Swaps in a minibinder against FliT

The target was the flagellar protein FliT from Rhodanobacter sp. Its site lay on helices, with nonpolar side chains such as W28, P29, V31, L66, I77 and L81 alongside the charged R74 and E80. Every structure and outcome here was computed, and none was measured.

Target sequence: MSDSGPPDLDRAVQLIGQMLDAARVGDWPRVTSLQPECDALLRRRYPAGESTRQVLLALQAQHRNLSELVAQARDGIARELARHAQTHRALSAYLDSSGAR

Starting binder, 66 residues: FGSGLTKELTLAMAEAAEEAVPDDPELYERARRIREALERGEGDIKDLLEEAQRLRREIKEKLSAS

Here is the predicted structure of the unmutated complex.
């Protein structure tokens, strides 16, 4: 009773490629929509073999690429909001000291 | 595998929003509700992400308009 085979790995490769493409353009809802099917395919058991191992290693590398894109987005969001808040506080303090309310 | 990545992103948006507008109760409470839902594992992660993105845009507009 095998739940998986080469077509499932091919589908996982296709899905993670689509997730990477979406992440590169900032379409995080699409990444989120694709994750459940990709996760399900990757949780399946595959027969031992050289070709299977090489595909799984490639998928791990692509997942690291996706993780890096997410980390970059996370860092950018934090800096963006912190920069806006600093500017707003500085402007507000300036306006208060100049009598503009 | 990978299922937590967009949760981490959404959490970071909510935490950044909480820090950005501590003096605006409405925006602050929206950010806090998103963070608490993520911490409790409640709600649809796609919906929370989209709400966090809308909140981020609203905060940017507010801070730029001031």

The binder met the site mainly through its N-terminal loop, helix 1 and helix 3. Each design made one swap in the incumbent, the best binder up to that point, and was compared with it.

With R56K in helix 3, the binder's engagement with the target was predicted to be preserved. Like arginine, lysine lay against target I77 and L81 and formed a salt bridge with E80. Either long, positive side chain seemed to serve, and the incumbent stayed.

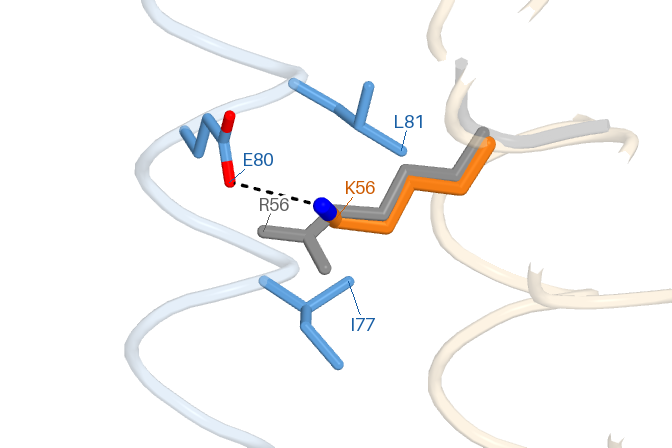
R56K beside target I77, E80 and L81, with the old side chain in gray, the new one in orange and target residues in blue. In every panel, a dashed line is a polar contact in that particular model; the description keeps to bonds found in a majority of the models.

The E8D variant, in helix 1, was modelled as performing on par with the incumbent and was not kept. Glutamate had formed a salt bridge with target R74, which the shorter aspartate hardly reached. The full bridge appeared dispensable here, at least with a negative charge still in place.

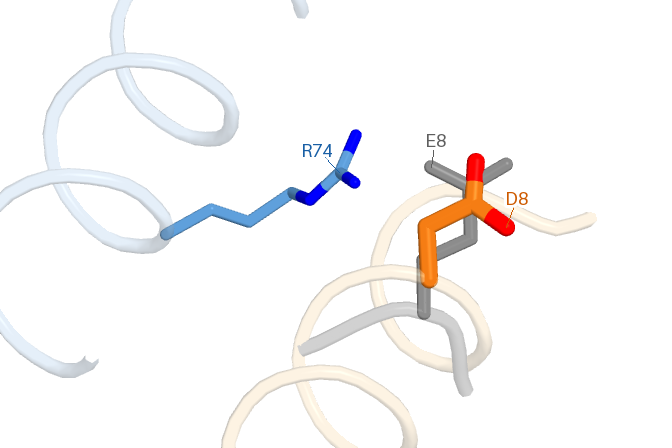
E8D with target R74.

A20K, in helix 1, made the binder bind worse in the prediction and was dropped. Alanine had only grazed target L81 and A85, and with lysine the complex could not be modelled reliably. A long, charged side chain may have been hard to fit beside these nonpolar residues.

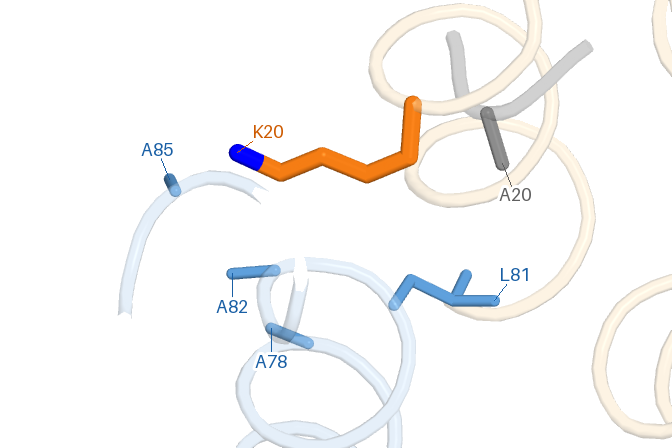
A20K with target A78, L81, A82 and A85.

For predicted binding, L9K in helix 1 was harmful. Leucine had nestled among target W28, A73, R74 and I77, while the lysine variant found no dependable placement. Putting a charge into this largely nonpolar patch was probably costly, and leucine stayed.

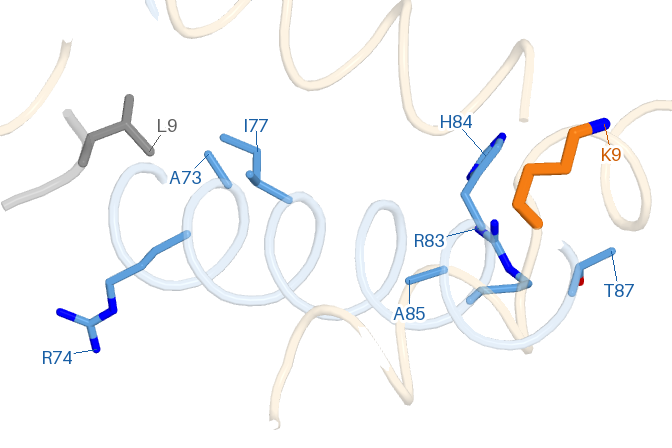
L9K laid onto the earlier design's pose, with target A73, R74, I77, R83, H84, A85 and T87.

When the binder took on A12W in helix 1, its expected engagement was impaired. Alanine had sat against target R74, and with tryptophan the binding arrangement became uncertain. The large ring likely needed more room than there was between the helices. The swap was discarded.

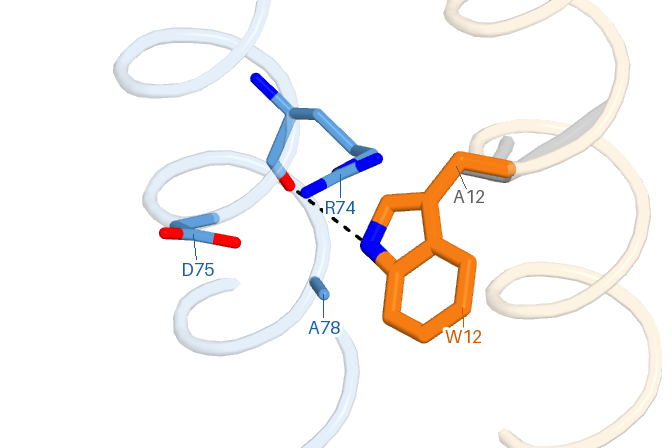
A12W with target R74, D75 and A78.

Against the target, the I59A variant in helix 3 was computed to perform about as well as the incumbent. Isoleucine had merely brushed target L81, and alanine made no lasting contact. There was apparently little to lose, and the incumbent was unchanged.

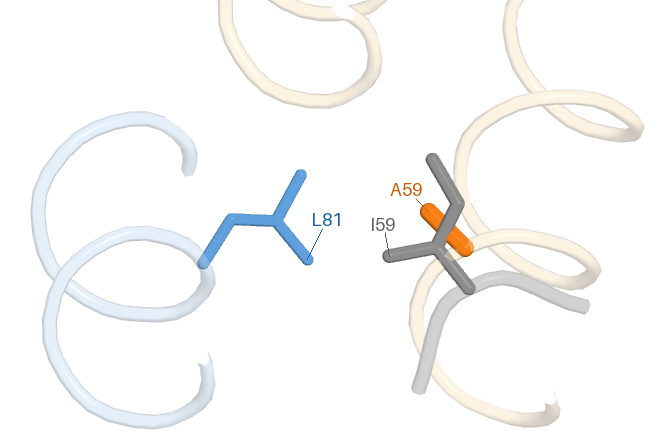
I59A with target L81.

L9E made the binder a poorer partner in the prediction and was set aside. Glutamate replaced the leucine that had touched target W28, A73, R74 and I77, and no trustworthy pose emerged. Both charges had now fared badly despite the nearby R74, suggesting that nonpolar packing was what mattered here.

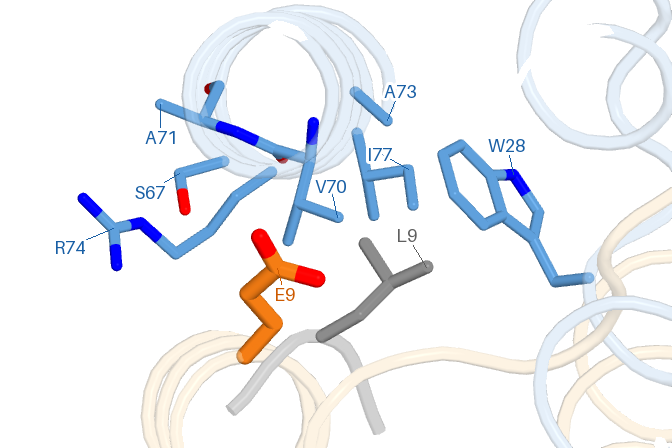
L9E laid onto the earlier design's pose, with target W28, S67, V70, A71, A73, R74 and I77.

For predicted binding, T6I in helix 1 was highly beneficial, and it became the incumbent. Threonine had rested on target V31 and T32 and hydrogen-bonded to T32 and Q35. Isoleucine gave up those bonds and packed against target W28 and V31. Binder F1 left target L42, met Q62 and gained backbone hydrogen bonds to Q35 and D39. Binder I45 lost target T32, and binder K46 lost its hydrogen bond to target S33. The gain plausibly came from a better nonpolar fit together with the reseated N-terminus.

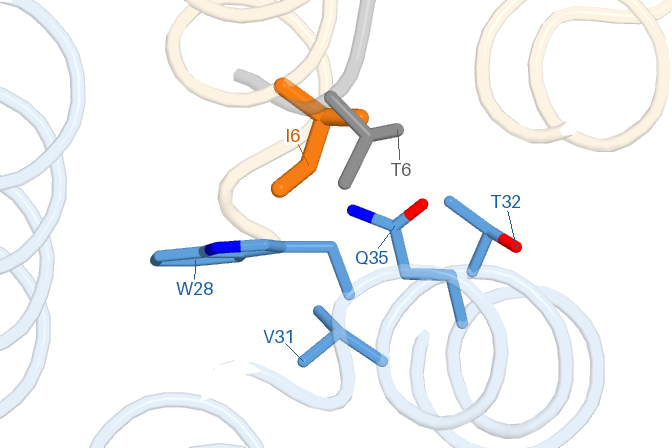
T6I with target W28, V31, T32 and Q35.

With L49Y in helix 3, engagement was predicted to be severely impaired, so leucine stayed. Tyrosine touched target W28 and P29 just as leucine had. However, binder F1 lost its bonds to target Q35 and D39 and its contact with Q62, while binder L5 picked up target V70. The bulkier ring may have shifted the binder enough to unseat its N-terminus.

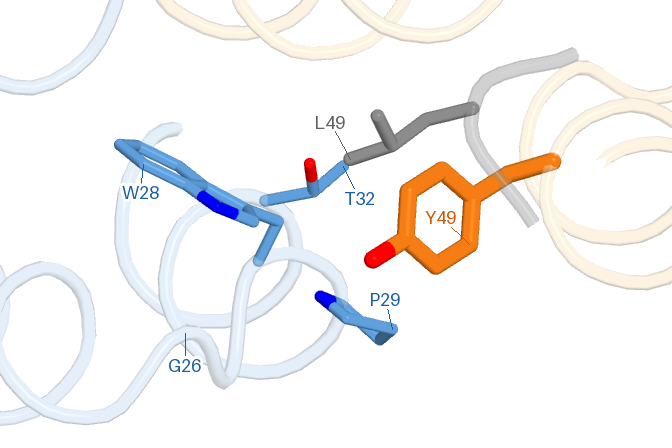
L49Y with target G26, W28, P29 and T32.

The E8H variant was modelled as performing far worse than the incumbent and was rejected. The salt bridge to target R74 vanished, and histidine held no stable contact. Binder F1 regained target L42 and binder K46 its bond to target S33, without rescuing the design. Since aspartate had been tolerated, though before T6I, the negative charge may have mattered more than the bridge itself.

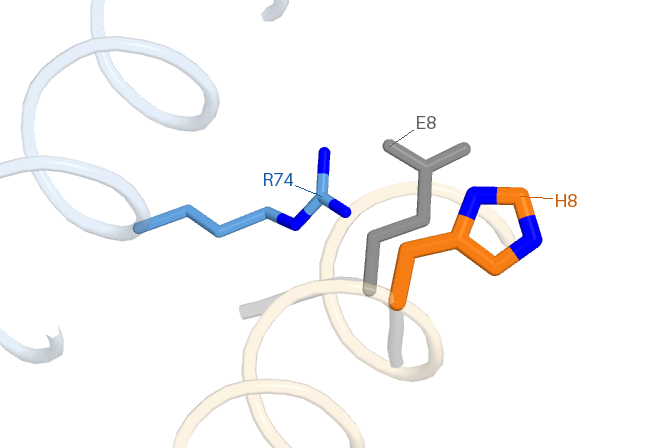
E8H with target R74.

L63S, in helix 3, left predicted binding about where it was and was not carried forward. Leucine had covered target H84, A85 and H88. Serine kept only H84, while binder I59 settled against target L81. A large nonpolar residue seemed optional at this end of the helix.

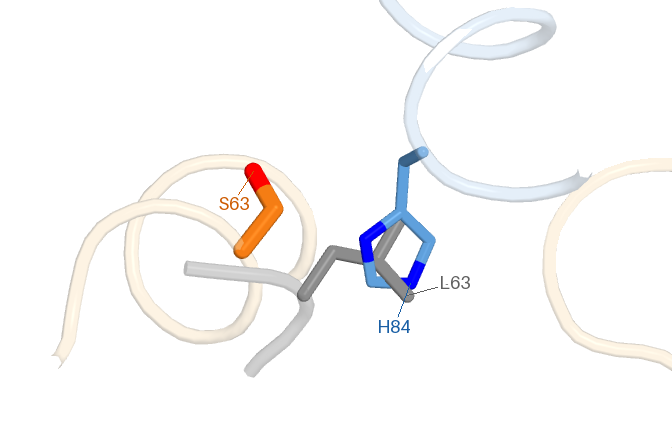
L63S with target H84, the old binder laid onto the new pose.

For computed binding, K46I in helix 3 was very harmful, and lysine stayed. Both side chains lay against target T32. Binder E50 lost target P29 and binder F1 gained target L42, but these small shifts did not explain so large a drop.

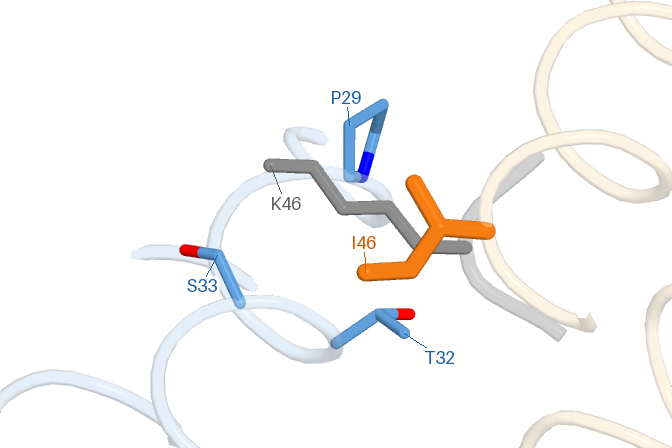
K46I with target P29, T32 and S33.

When the binder took on Q53L in helix 3, its predicted engagement was enhanced, and this design became the incumbent. Glutamine and leucine both rested on target P29, but leucine probably matched the nonpolar proline ring better than an amide did. The gain came even though binder A16 lost touch with target L81.

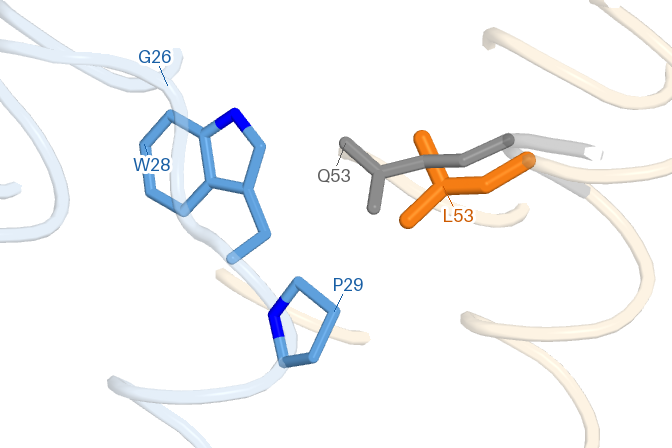
Q53L with target G26, W28 and P29.

Against the target, the A12G variant was predicted to outperform the incumbent and replaced it. Alanine had pressed on target R74, whereas glycine scarcely met it, and binder A20 now packed against target L81. Glycine usually destabilizes a helix, but here losing the methyl group may have let helix 1 settle closer. That reading also fitted the poor result with tryptophan.

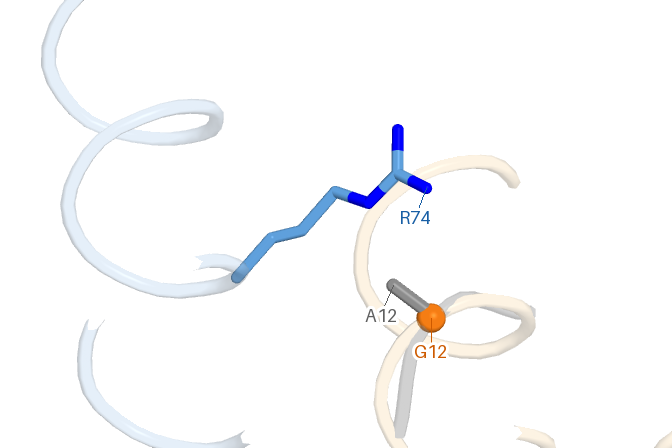
A12G with target R74.

L53I made the binder bind no differently in the prediction, so leucine was retained. Isoleucine kept the contact with target P29, and target L81 exchanged binder I59 for binder K60 as a neighbor. Nonpolar character seemed to count for more than the branching of the side chain.

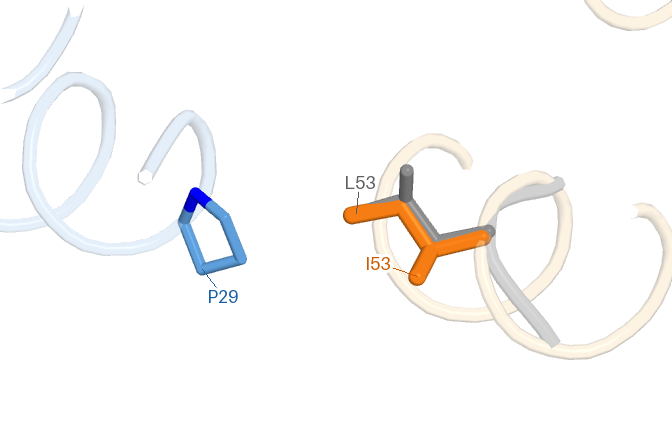
L53I with target P29.

For predicted binding, L9G was very harmful and was discarded. In this incumbent leucine lay against target W28, A73 and R74, and without it the binder could not be placed with confidence. Glycine added no charge, so the lost packing, perhaps with a looser helix, was the likely cause.

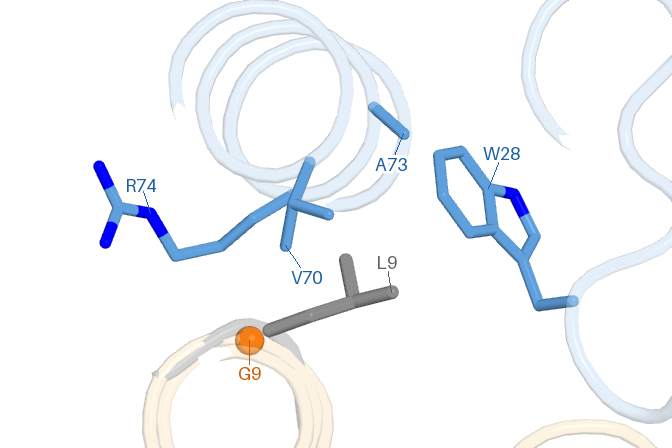
L9G with target W28, V70, A73 and R74.

With K46N, engagement was expected to be preserved, and the incumbent stood. Lysine had leaned on target T32, which the shorter asparagine only skimmed. Neither the positive charge nor close contact appeared necessary.

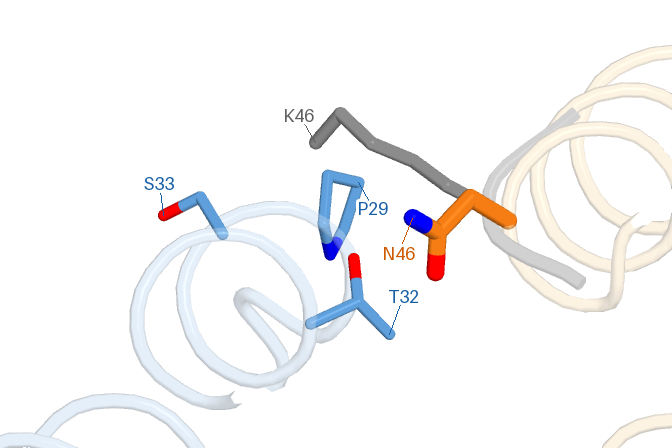
K46N with target P29, T32 and S33.

The K46F variant was computed to perform on par with the incumbent and was not adopted. Phenylalanine kept lysine's contact with target T32 and added P29, to no clear benefit. With an aromatic ring tolerated, neither bulk nor nonpolar character accounted for the isoleucine result. Its branching near the backbone was one possible cause.

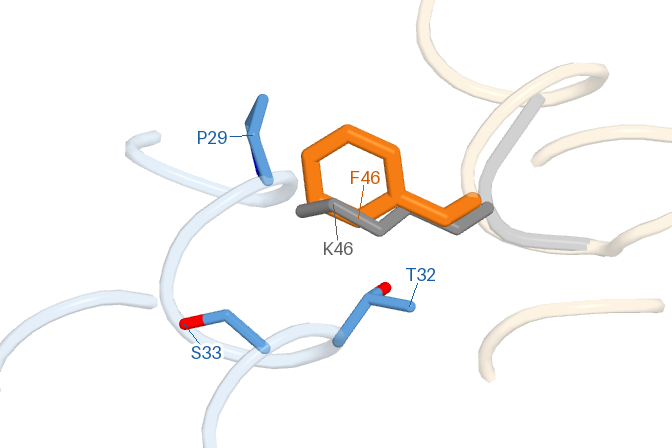
K46F with target P29, T32 and S33.

The best design overall was T6I+A12G+Q53L. It was predicted to bind far better than the starting binder, and its interface was modelled with confidence.

Final binder: FGSGLIKELTLGMAEAAEEAVPDDPELYERARRIREALERGEGDIKDLLEEALRLRREIKEKLSAS

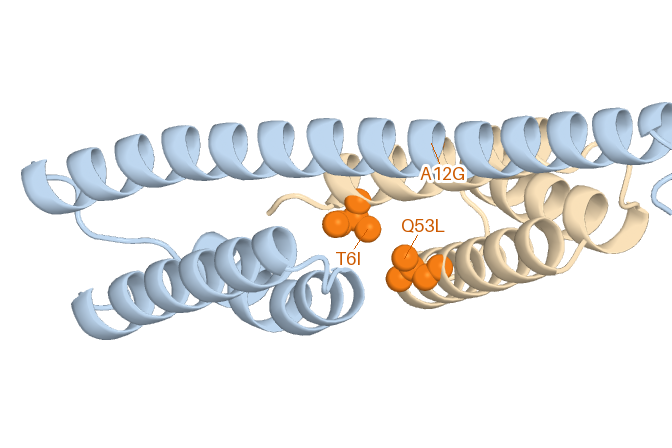
The whole final complex, with the target in pale blue, the binder in pale orange and the side chains that differ from the start as orange spheres.

The predictions favored a binder built around nonpolar contacts with target W28, P29 and V31. Binder I6 lay against target W28, V31 and T32, and leucine at binder position 9 met target W28, A73 and R74. In helix 3, they favored leucine at position 49 against target W28, and leucine or isoleucine at 53 against target P29. Binder F1 packed against target I16, M19, L42, Q62, H63 and L66, with backbone hydrogen bonds to Q35 and D39. Binder L5 met target H63, L66 and S67, and binder M13 met target I77. These three binder residues were never swapped, so their roles rested on contacts alone.

Near target R74, the predictions favored an acidic residue at binder position 8 and glycine at 12, and near target L81 they preferred alanine to lysine at 20. Arginine or lysine at binder position 56 paired with target E80, as did binder K60. Binder positions 59 and 63 tolerated smaller side chains, and 46 accepted lysine, asparagine or phenylalanine. The choices to avoid in the binder, by these predictions, were a charge or glycine at 9, histidine at 8, tryptophan at 12, lysine at 20, isoleucine at 46 and tyrosine at 49.